Side-chain variants of a helical minibinder against CtsR

CtsR is a bacterial transcriptional regulator of heat-shock genes, and the target here was a sequence from Halanaerobiales that may represent only one domain of the protein. The site examined lay across helices and adjoining loops, where charged, polar and nonpolar side chains sat close together.

Target sequence: MSSLSDQIEKYLSKKISEYQGKVKIKRNQLAENFDCAPSQINYVLNTRFTVEKGYVVESQRGGGGFIKIIKVTLNSETEVIQKVINKLDNAINQREAKGIIKRLYENSLISKREFHLMKRAVDRNVLETSLPERDYLRGRILKNMLEVIFKVN

Starting binder sequence: PTPEELKELKKELKDAEADFKEASGLAALSVKLAKETGSKAEKKRNLDLAGILGNAALSNRVSIAFLKKEIAQ

Co-folded model of the target and the binder:
């Protein structure tokens, strides 16, 4: 199980690198290449090619559609920043939030002071509510901070 | 990872495990309360909450797997 997922991840990562950070591939072709169900492909996409790792995945439900995977640095496209902000309308756990903050800092999109303040603001020990509210609150706080920093709207 | 990064990853893993336990326990409690209630409305509220907390548990389970993989590098 994990070795098949690792093989799919390695293949897609290699293709993304070969095609300058973008790949477009048919889901059925990918499933056929690995002799696996489309659901295994979806699992890999949802767990290994995530926004906090710098990926934007667009896929159509059903076996005939294309999968588009784009590896982006956050300093390269306004559209990617907007997609990150839009995802923050959902619940987000601490690891996901801190991953986004770390990537912004590493790409010089936020200052050192902003980095430290933002990490503290999203920490579970600061957000003294229970789940699931804590994760929704974390998303709203981070979204509002990013909207100010990047002047979205 | 550097020694400092490893320490931070282990702290994040402990936090994710705590959140997973919290969400899983609350989801299980919500299911139990739904089975024990006679009220149609209260049963629906508890089942809805169980679903939300189940999703939170799943999200943390994914985070745990990711963190364990990074720590093992």
């Amino acid at each position: 199980m994990s070795s098949l997922s690792d093989q799919i991840e390695k293949y897609l990562s290699k293709k993304i690198s070969e095609y300058q950070g973008k790949v477009k591939i048919k889901r059925n072709q990918l499933a056929e290449n690995f002799d696996c169900a489309p659901s295994q492909i979806n699992y890999v996409l949802n767990t290994r090619f995530t926004v906090e790792k710098g990926y934007v995945v667009e896929s159509q439900r059903g076996g005939g559609g294309f999968i588009k995977i784009i590896k982006v640095t956050l300093n390269s496209e306004t559209e990617v920043i907007q997609k990150v902000i839009n995802k923050l309308d959902n619940a987000i756990n601490q690891r996901e939030a801190k991953g986004i903050i770390k990537r912004l800092y590493e790409n010089s999109l936020i200052s050192k002071r902003e980095f430290h303040l933002m990490k503290r603001a999203v920490d579970r020990n600061v957000l003294e509510t229970s789940l699931p509210e804590r994760d929704y609150l974390r998303g709203r706080i981070l979204k509002n901070m990013l909207e100010v920093i990047f002047k979205v709207n | 990872p550097t020694p400092e990064e490893l320490k931070e990853l282990k702290k994040e893993l402990k936090d994710a495990e705590a959140d997973f336990k919290e969400a899983s326990g609350l989801a299980a409690l919500s299911v139990k309360l739904a089975k024990e209630t006679g009220s149609k409305a209260e049963k629906k509220r508890n089942l809805d909450l169980a679903g939300i907390l189940g999703n939170a548990a799943l999200s943390n389970r994914v985070s745990i797997a990711f963190l364990k993989k990074e720590i093992a590098q």

On the target, the site included Q94, R95, E96, K98, K119, P132, R134 and D135 in helices, and N93, D123, R124, S130 and L131 in loops. The binder was 73 residues long, and each mutant was made from the running best and compared with it. All structures and effects reported here were predicted rather than measured, and real binding may differ.

The first mutant carried D15→N in helix 1 of the binder, and its predicted binding was weaker than that of the starting design. The edit removed a negative charge while keeping nearly the same shape. Neither design could be placed reliably on the target, so the loss could not be traced to a contact.

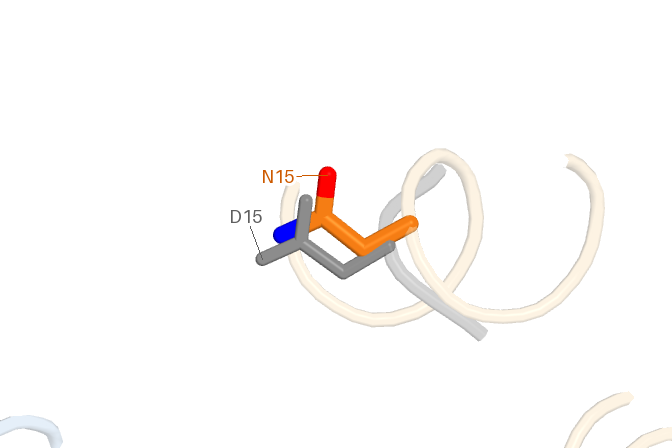
D15→N, with the old binder laid onto the new pose and no target residue near enough to draw; close-ups show the old side chain in gray, the new in orange and target residues in blue. Dashes in these pictures mark polar contacts in a single prediction; the text follows the consensus of the predictions, so the two can differ.

L67→Q, in helix 2, was predicted to be harmful. A polar amide replaced a branched hydrocarbon, so the loss of nonpolar surface may have mattered, but the binder's placement was uncertain both before and after.

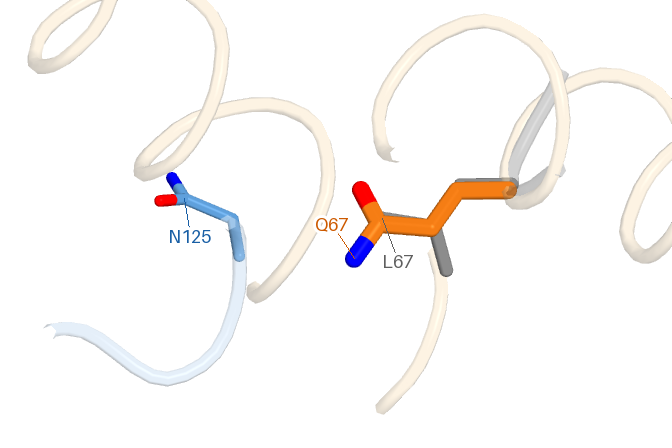
L67→Q with target N125, the old binder superimposed on the new pose.

E5→Q and E12→Q were made together in helix 1, and the predicted effect was probably negative. Each turned a carboxylate into a neutral amide of similar length. There were no dependable contacts to interpret, and the effects of the edits could not be separated.

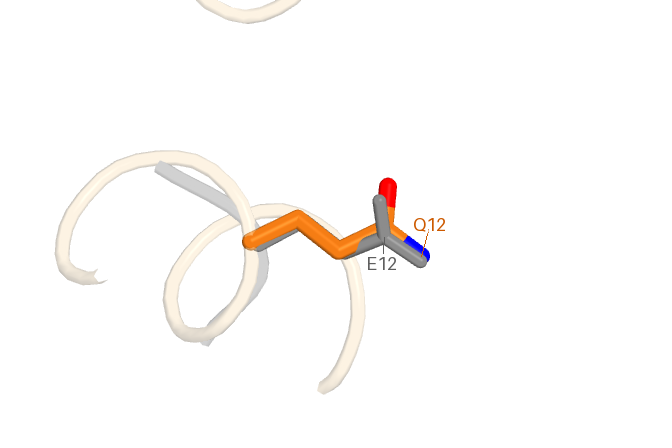
E12→Q, with the old binder laid onto the new pose and no target residue close enough to show.

With S59→H in helix 2, computed binding went down. A small hydroxyl gave way to a bulkier imidazole ring, although without a settled arrangement of the chains it was unclear whether size was responsible.

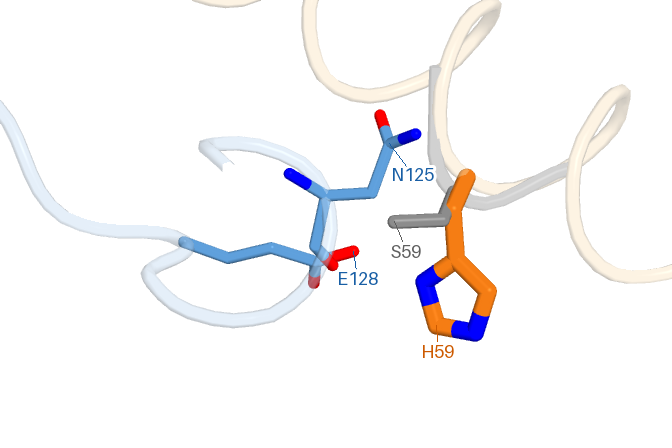
S59→H with target N125 and E128, the old binder overlaid on the new pose.

E12→W, in helix 1, probably weakened predicted binding. The edit exchanged a negative charge for a large aromatic surface. Tryptophan often anchors interfaces, but here the binder still found no well-defined position on the target.

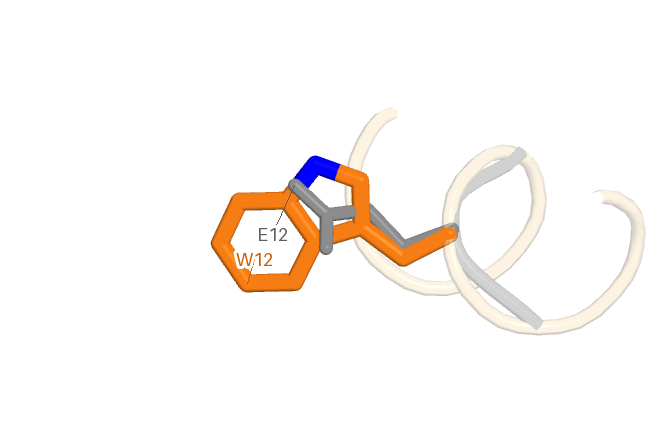
E12→W, with the old binder superimposed on the new pose and no target residue within drawing range.

The mutant combining E22→M in helix 1 with S63→Q in helix 2 had weaker predicted binding. An acid became nonpolar and a short polar side chain became longer. The complex remained uncertain, and neither edit could be singled out as the cause.

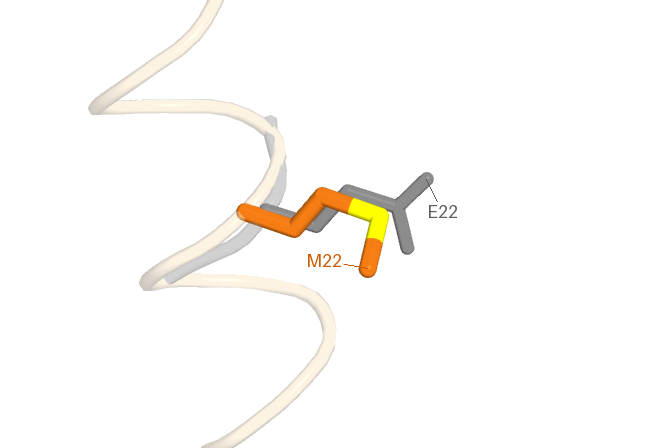
E22→M, with the old binder laid onto the new pose and no target residue near enough to appear.

K69→Y, near the end of helix 2, had a negative predicted effect. It replaced a flexible, positively charged side chain with a neutral aromatic one, and no reliable contacts were available to explain the result. The starting design remained the running best.

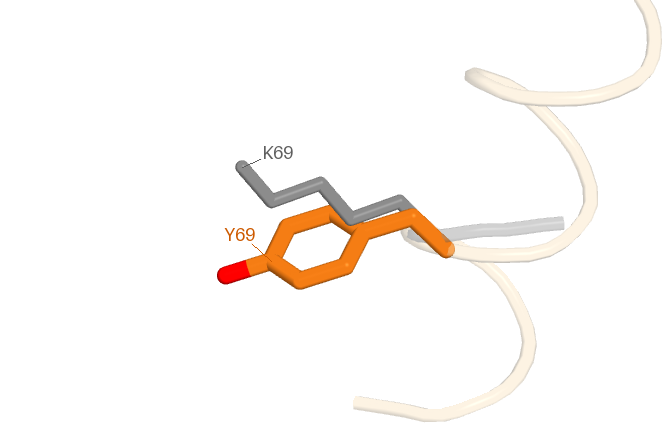
K69→Y, with the old binder overlaid on the new pose and no target residue close enough to draw.

A56→Q and L67→M, both in helix 2, were together predicted to be helpful. The binder now took up a well-defined position. Its Q56 lay against target P132 and formed a hydrogen bond to that residue's backbone, while its M67 rested on target R95. Glutamine offers reach and a polar group that alanine lacks, and flexible methionine can fit along the hydrocarbon stem of an arginine. Either edit or both could have produced the gain, and both were carried forward.

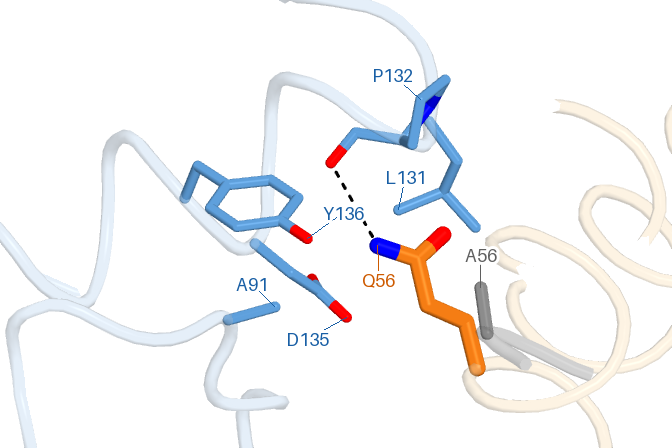
A56→Q with target A91, L131, P132, D135 and Y136.

L53→E, in helix 2, made predicted binding much weaker. In the running best, binder L53 nestled against target L131 and P132, whereas the mutant could no longer be placed with confidence. These nonpolar side chains offer a carboxylate nothing to replace the water it would shed, which was a likely reason for the loss.

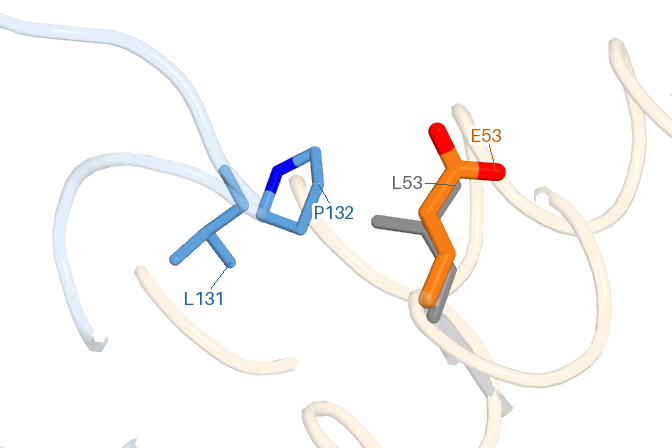
L53→E with target L131 and P132, the mutant laid onto the earlier design's pose.

N60→I, also in helix 2, was predicted to be harmless, leaving computed binding about the same. The asparagine had only grazed target N93, and isoleucine made fuller contact with it. A close approach between the like charges of binder D19 and target D135 also disappeared. These apparently favorable changes brought no net benefit, and the edit was not kept.

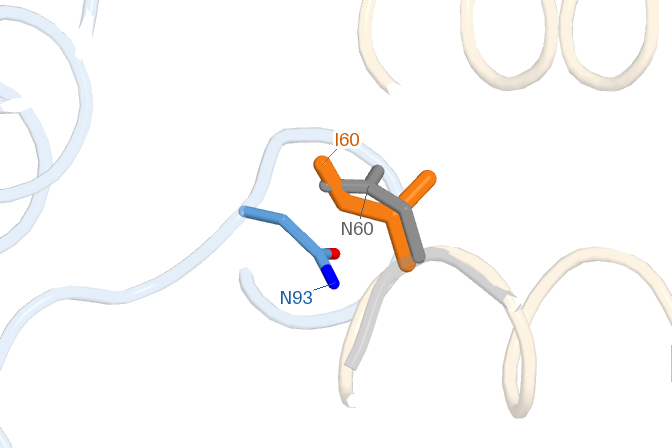
N60→I with target N93.

Computed binding went down with D15→E in helix 1. The aspartate had formed a hydrogen bond to target Q94 and lain against target R124, despite the nearby negative charge of target D123. Glutamate kept the hydrogen bond and escaped the like charge, but lost the contact with R124. In addition, binder E8 lost its salt bridge to target K119, and binder E12 lost its hydrogen bond to target Q94 and its packing against target K98. The extra methylene group may therefore have disturbed the fit of this whole stretch of helix.

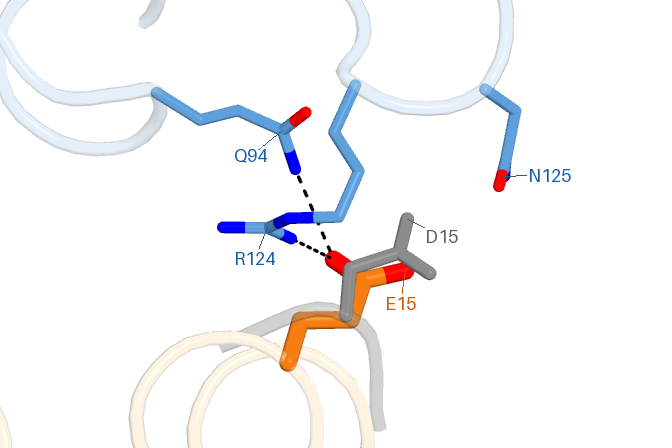
D15→E with target Q94, R124 and N125.

S59→D, in helix 2, was predicted to be harmful. The serine had made hydrogen bonds to target N93 and E96. Aspartate lost these and set a negative charge beside E96, plausibly turning an attraction into a repulsion, since a carboxylate cannot donate a hydrogen bond as a hydroxyl does. A new hydrogen bond from binder S63 to target R95 did not make up the difference.

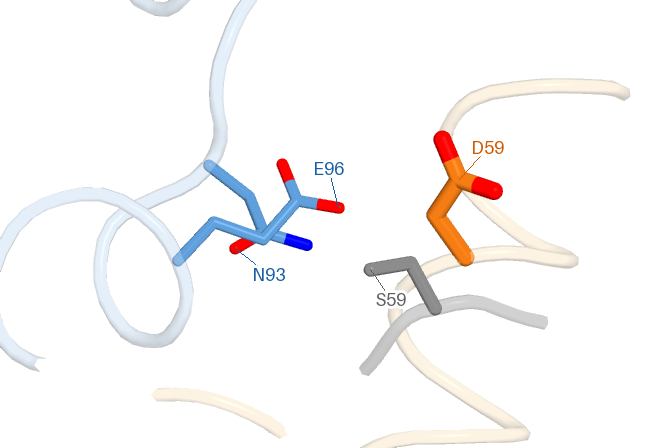
S59→D with target N93 and E96.

With L26→R in helix 1, computed binding went up. Leucine had made nonpolar contact with target L131, whereas arginine formed hydrogen bonds to target S130 and the backbone of L131. Its long side chain, tipped with hydrogen-bond donors, appeared to suit the polar groups exposed along this loop. This mutant became the running best.

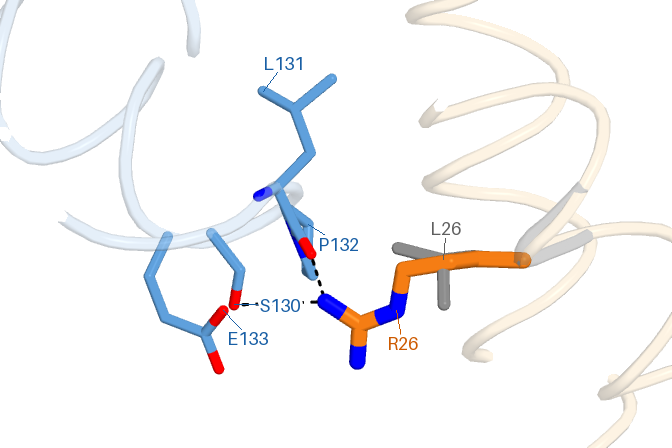
L26→R with target S130, L131, P132 and E133.

R26→Q, at the same position, had a strongly negative predicted effect. Where arginine had bonded to target S130 and the L131 backbone, glutamine left the placement of the whole binder in doubt. Because leucine had supported a defined complex, loss of charge alone was an insufficient explanation. Glutamine may have offered neither the nonpolar packing of leucine nor the reach of arginine, and R26 was retained.

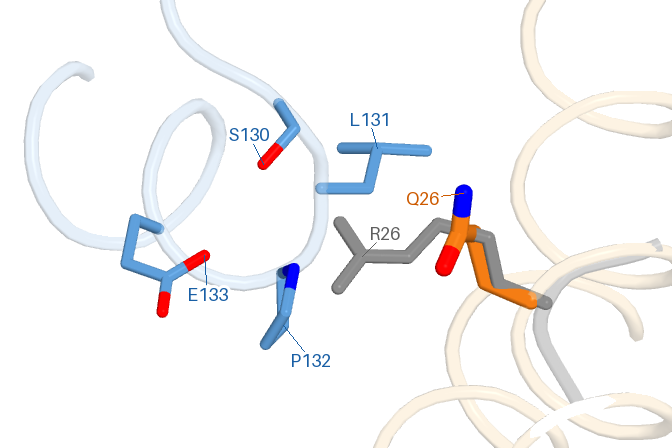
R26→Q with target S130, L131, P132 and E133.

E22→Y in helix 1 and S63→W in helix 2 were together predicted to be very harmful. Binder E22 had formed salt bridges with target R124 and R134, and had both touched target L131 and hydrogen-bonded to its backbone. Binder S63 had made a hydrogen bond to target N93 and lain against target R95. With the aromatic replacements, no dependable complex emerged. Lost charge pairing, crowding by the rings, or both could have been responsible.

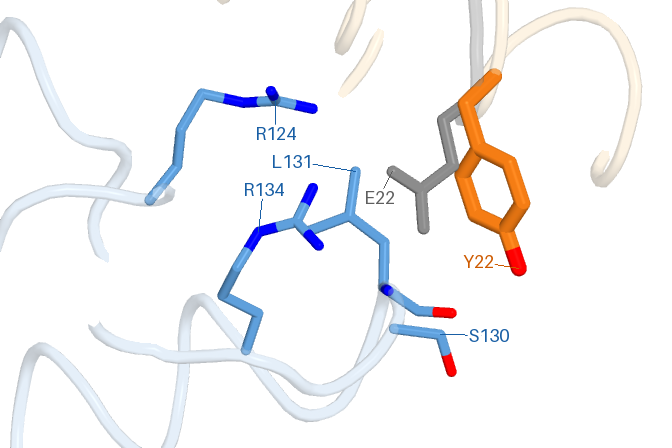
E22→Y with target R124, S130, L131 and R134, the mutant overlaid on the earlier design's pose.

L53→M, in helix 2, sent computed binding sharply down. Methionine contacted target L131 and P132, as leucine had. Elsewhere, binder R26 lost its hydrogen bond to target S130, while binder E12 and D19 were no longer close to the like charges of target D123 and D135, respectively. These mixed changes did not readily explain so large a loss. One possibility was that the branched shape of leucine seated the binder in a way that a linear side chain could not.

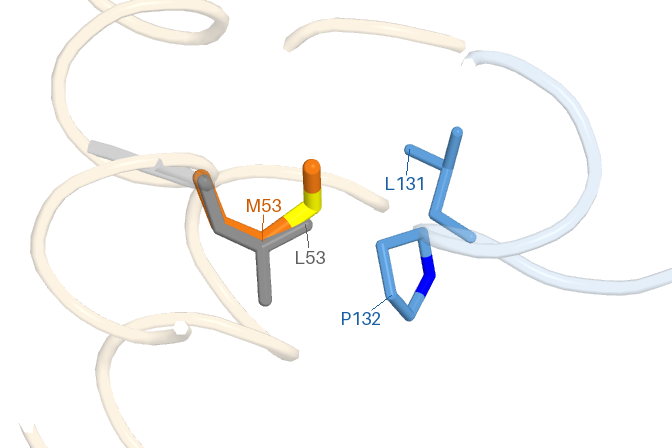
L53→M with target L131 and P132, the old binder laid onto the new pose.

M67→Y, in helix 2, gave stronger predicted binding. Both side chains lay against target R95, so the gain involved no new partner. A flat aromatic ring can cover more of an arginine and interact favorably with its positive charge, although that explanation remained an inference. Y67 was carried forward into the running best.

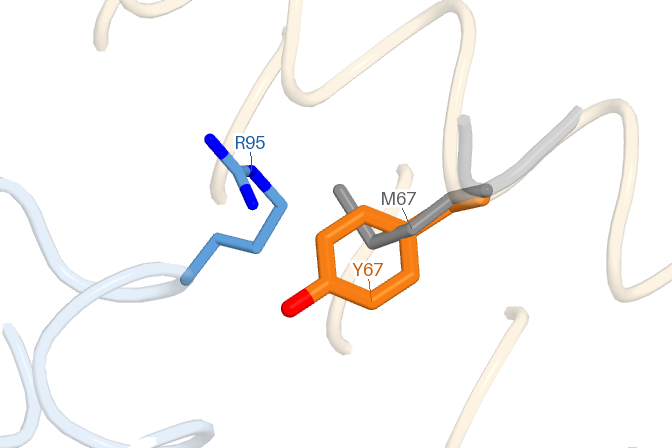
M67→Y with target R95, the old binder superimposed on the new pose.

The predicted effect of A18→L, in helix 1, was neutral. Alanine had scarcely reached target R124, and leucine settled against it. That arginine was already engaged by binder D15, D19 and E22, so further nonpolar contact may have had little to add. The edit was not kept.

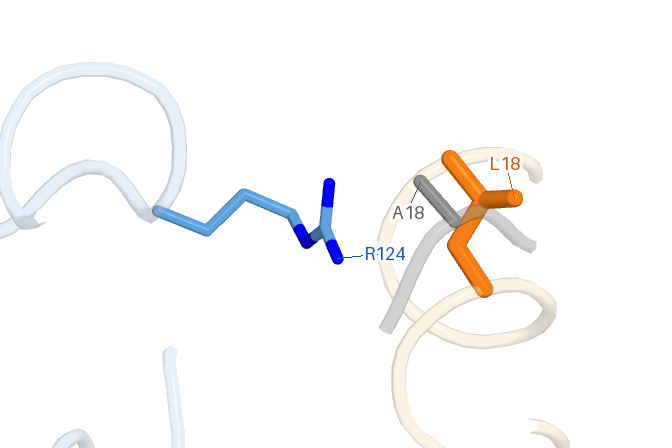
A18→L with target R124.

With D19→I in helix 1, predicted binding was far weaker. The aspartate had formed salt bridges with target R124 and R134 and fitted against R124 and L131, although it also lay near target D135. The mutant had no reliable position on the target. Isoleucine cannot pair with the arginines, which suggested that their attraction to the aspartate had outweighed any repulsion from D135.

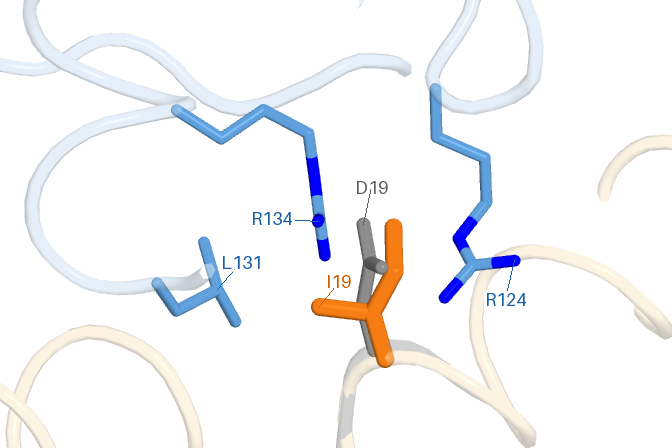
D19→I with target R124, L131 and R134, the mutant laid onto the earlier design's pose.

The best design overall carried L26→R, A56→Q and L67→Y, the last by way of methionine. Its predicted binding was far stronger than that of the starting design, and its interface was modelled with confidence.

Final binder sequence: PTPEELKELKKELKDAEADFKEASGRAALSVKLAKETGSKAEKKRNLDLAGILGNQALSNRVSIAFYKKEIAQ

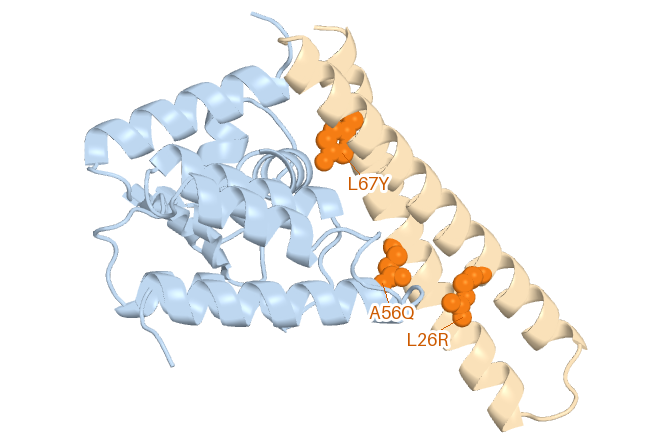
The whole final complex, with the target in pale blue, the binder in pale orange and the side chains that differ from the start as orange spheres.

Along binder helix 1, the predictions favored an acidic face matched to the target's basic residues. At its center, binder D19 and E22 paired with target R124 and R134, and binder position 15, beside target Q94, did better with aspartate than with asparagine or glutamate. Binder E8, K11 and E12 added salt bridges to target K119, D123 and K98, respectively, though their separate contributions to this interface were not tested. At binder position 26, the preferred residue was arginine, which reached target S130 and the L131 backbone.

Along helix 2, the predictions favored leucine at position 53 against target L131 and P132, with binder L49, I52 and Q56 also gathered around the proline. The benefit of Q56 was seen only alongside a second edit. Small hydroxyl side chains at binder positions 59 and 63 supplied hydrogen bonds around target N93, and an aromatic residue at binder position 67, next to F66, suited target R95. Extra nonpolar bulk at binder positions 18 and 60 brought no computed gain. The changes that the predictions argued against were a negative charge at binder position 53 or 59, methionine at 53, glutamine at 26, a nonpolar replacement for the acid at 19, and large rings introduced together at 22 and 63.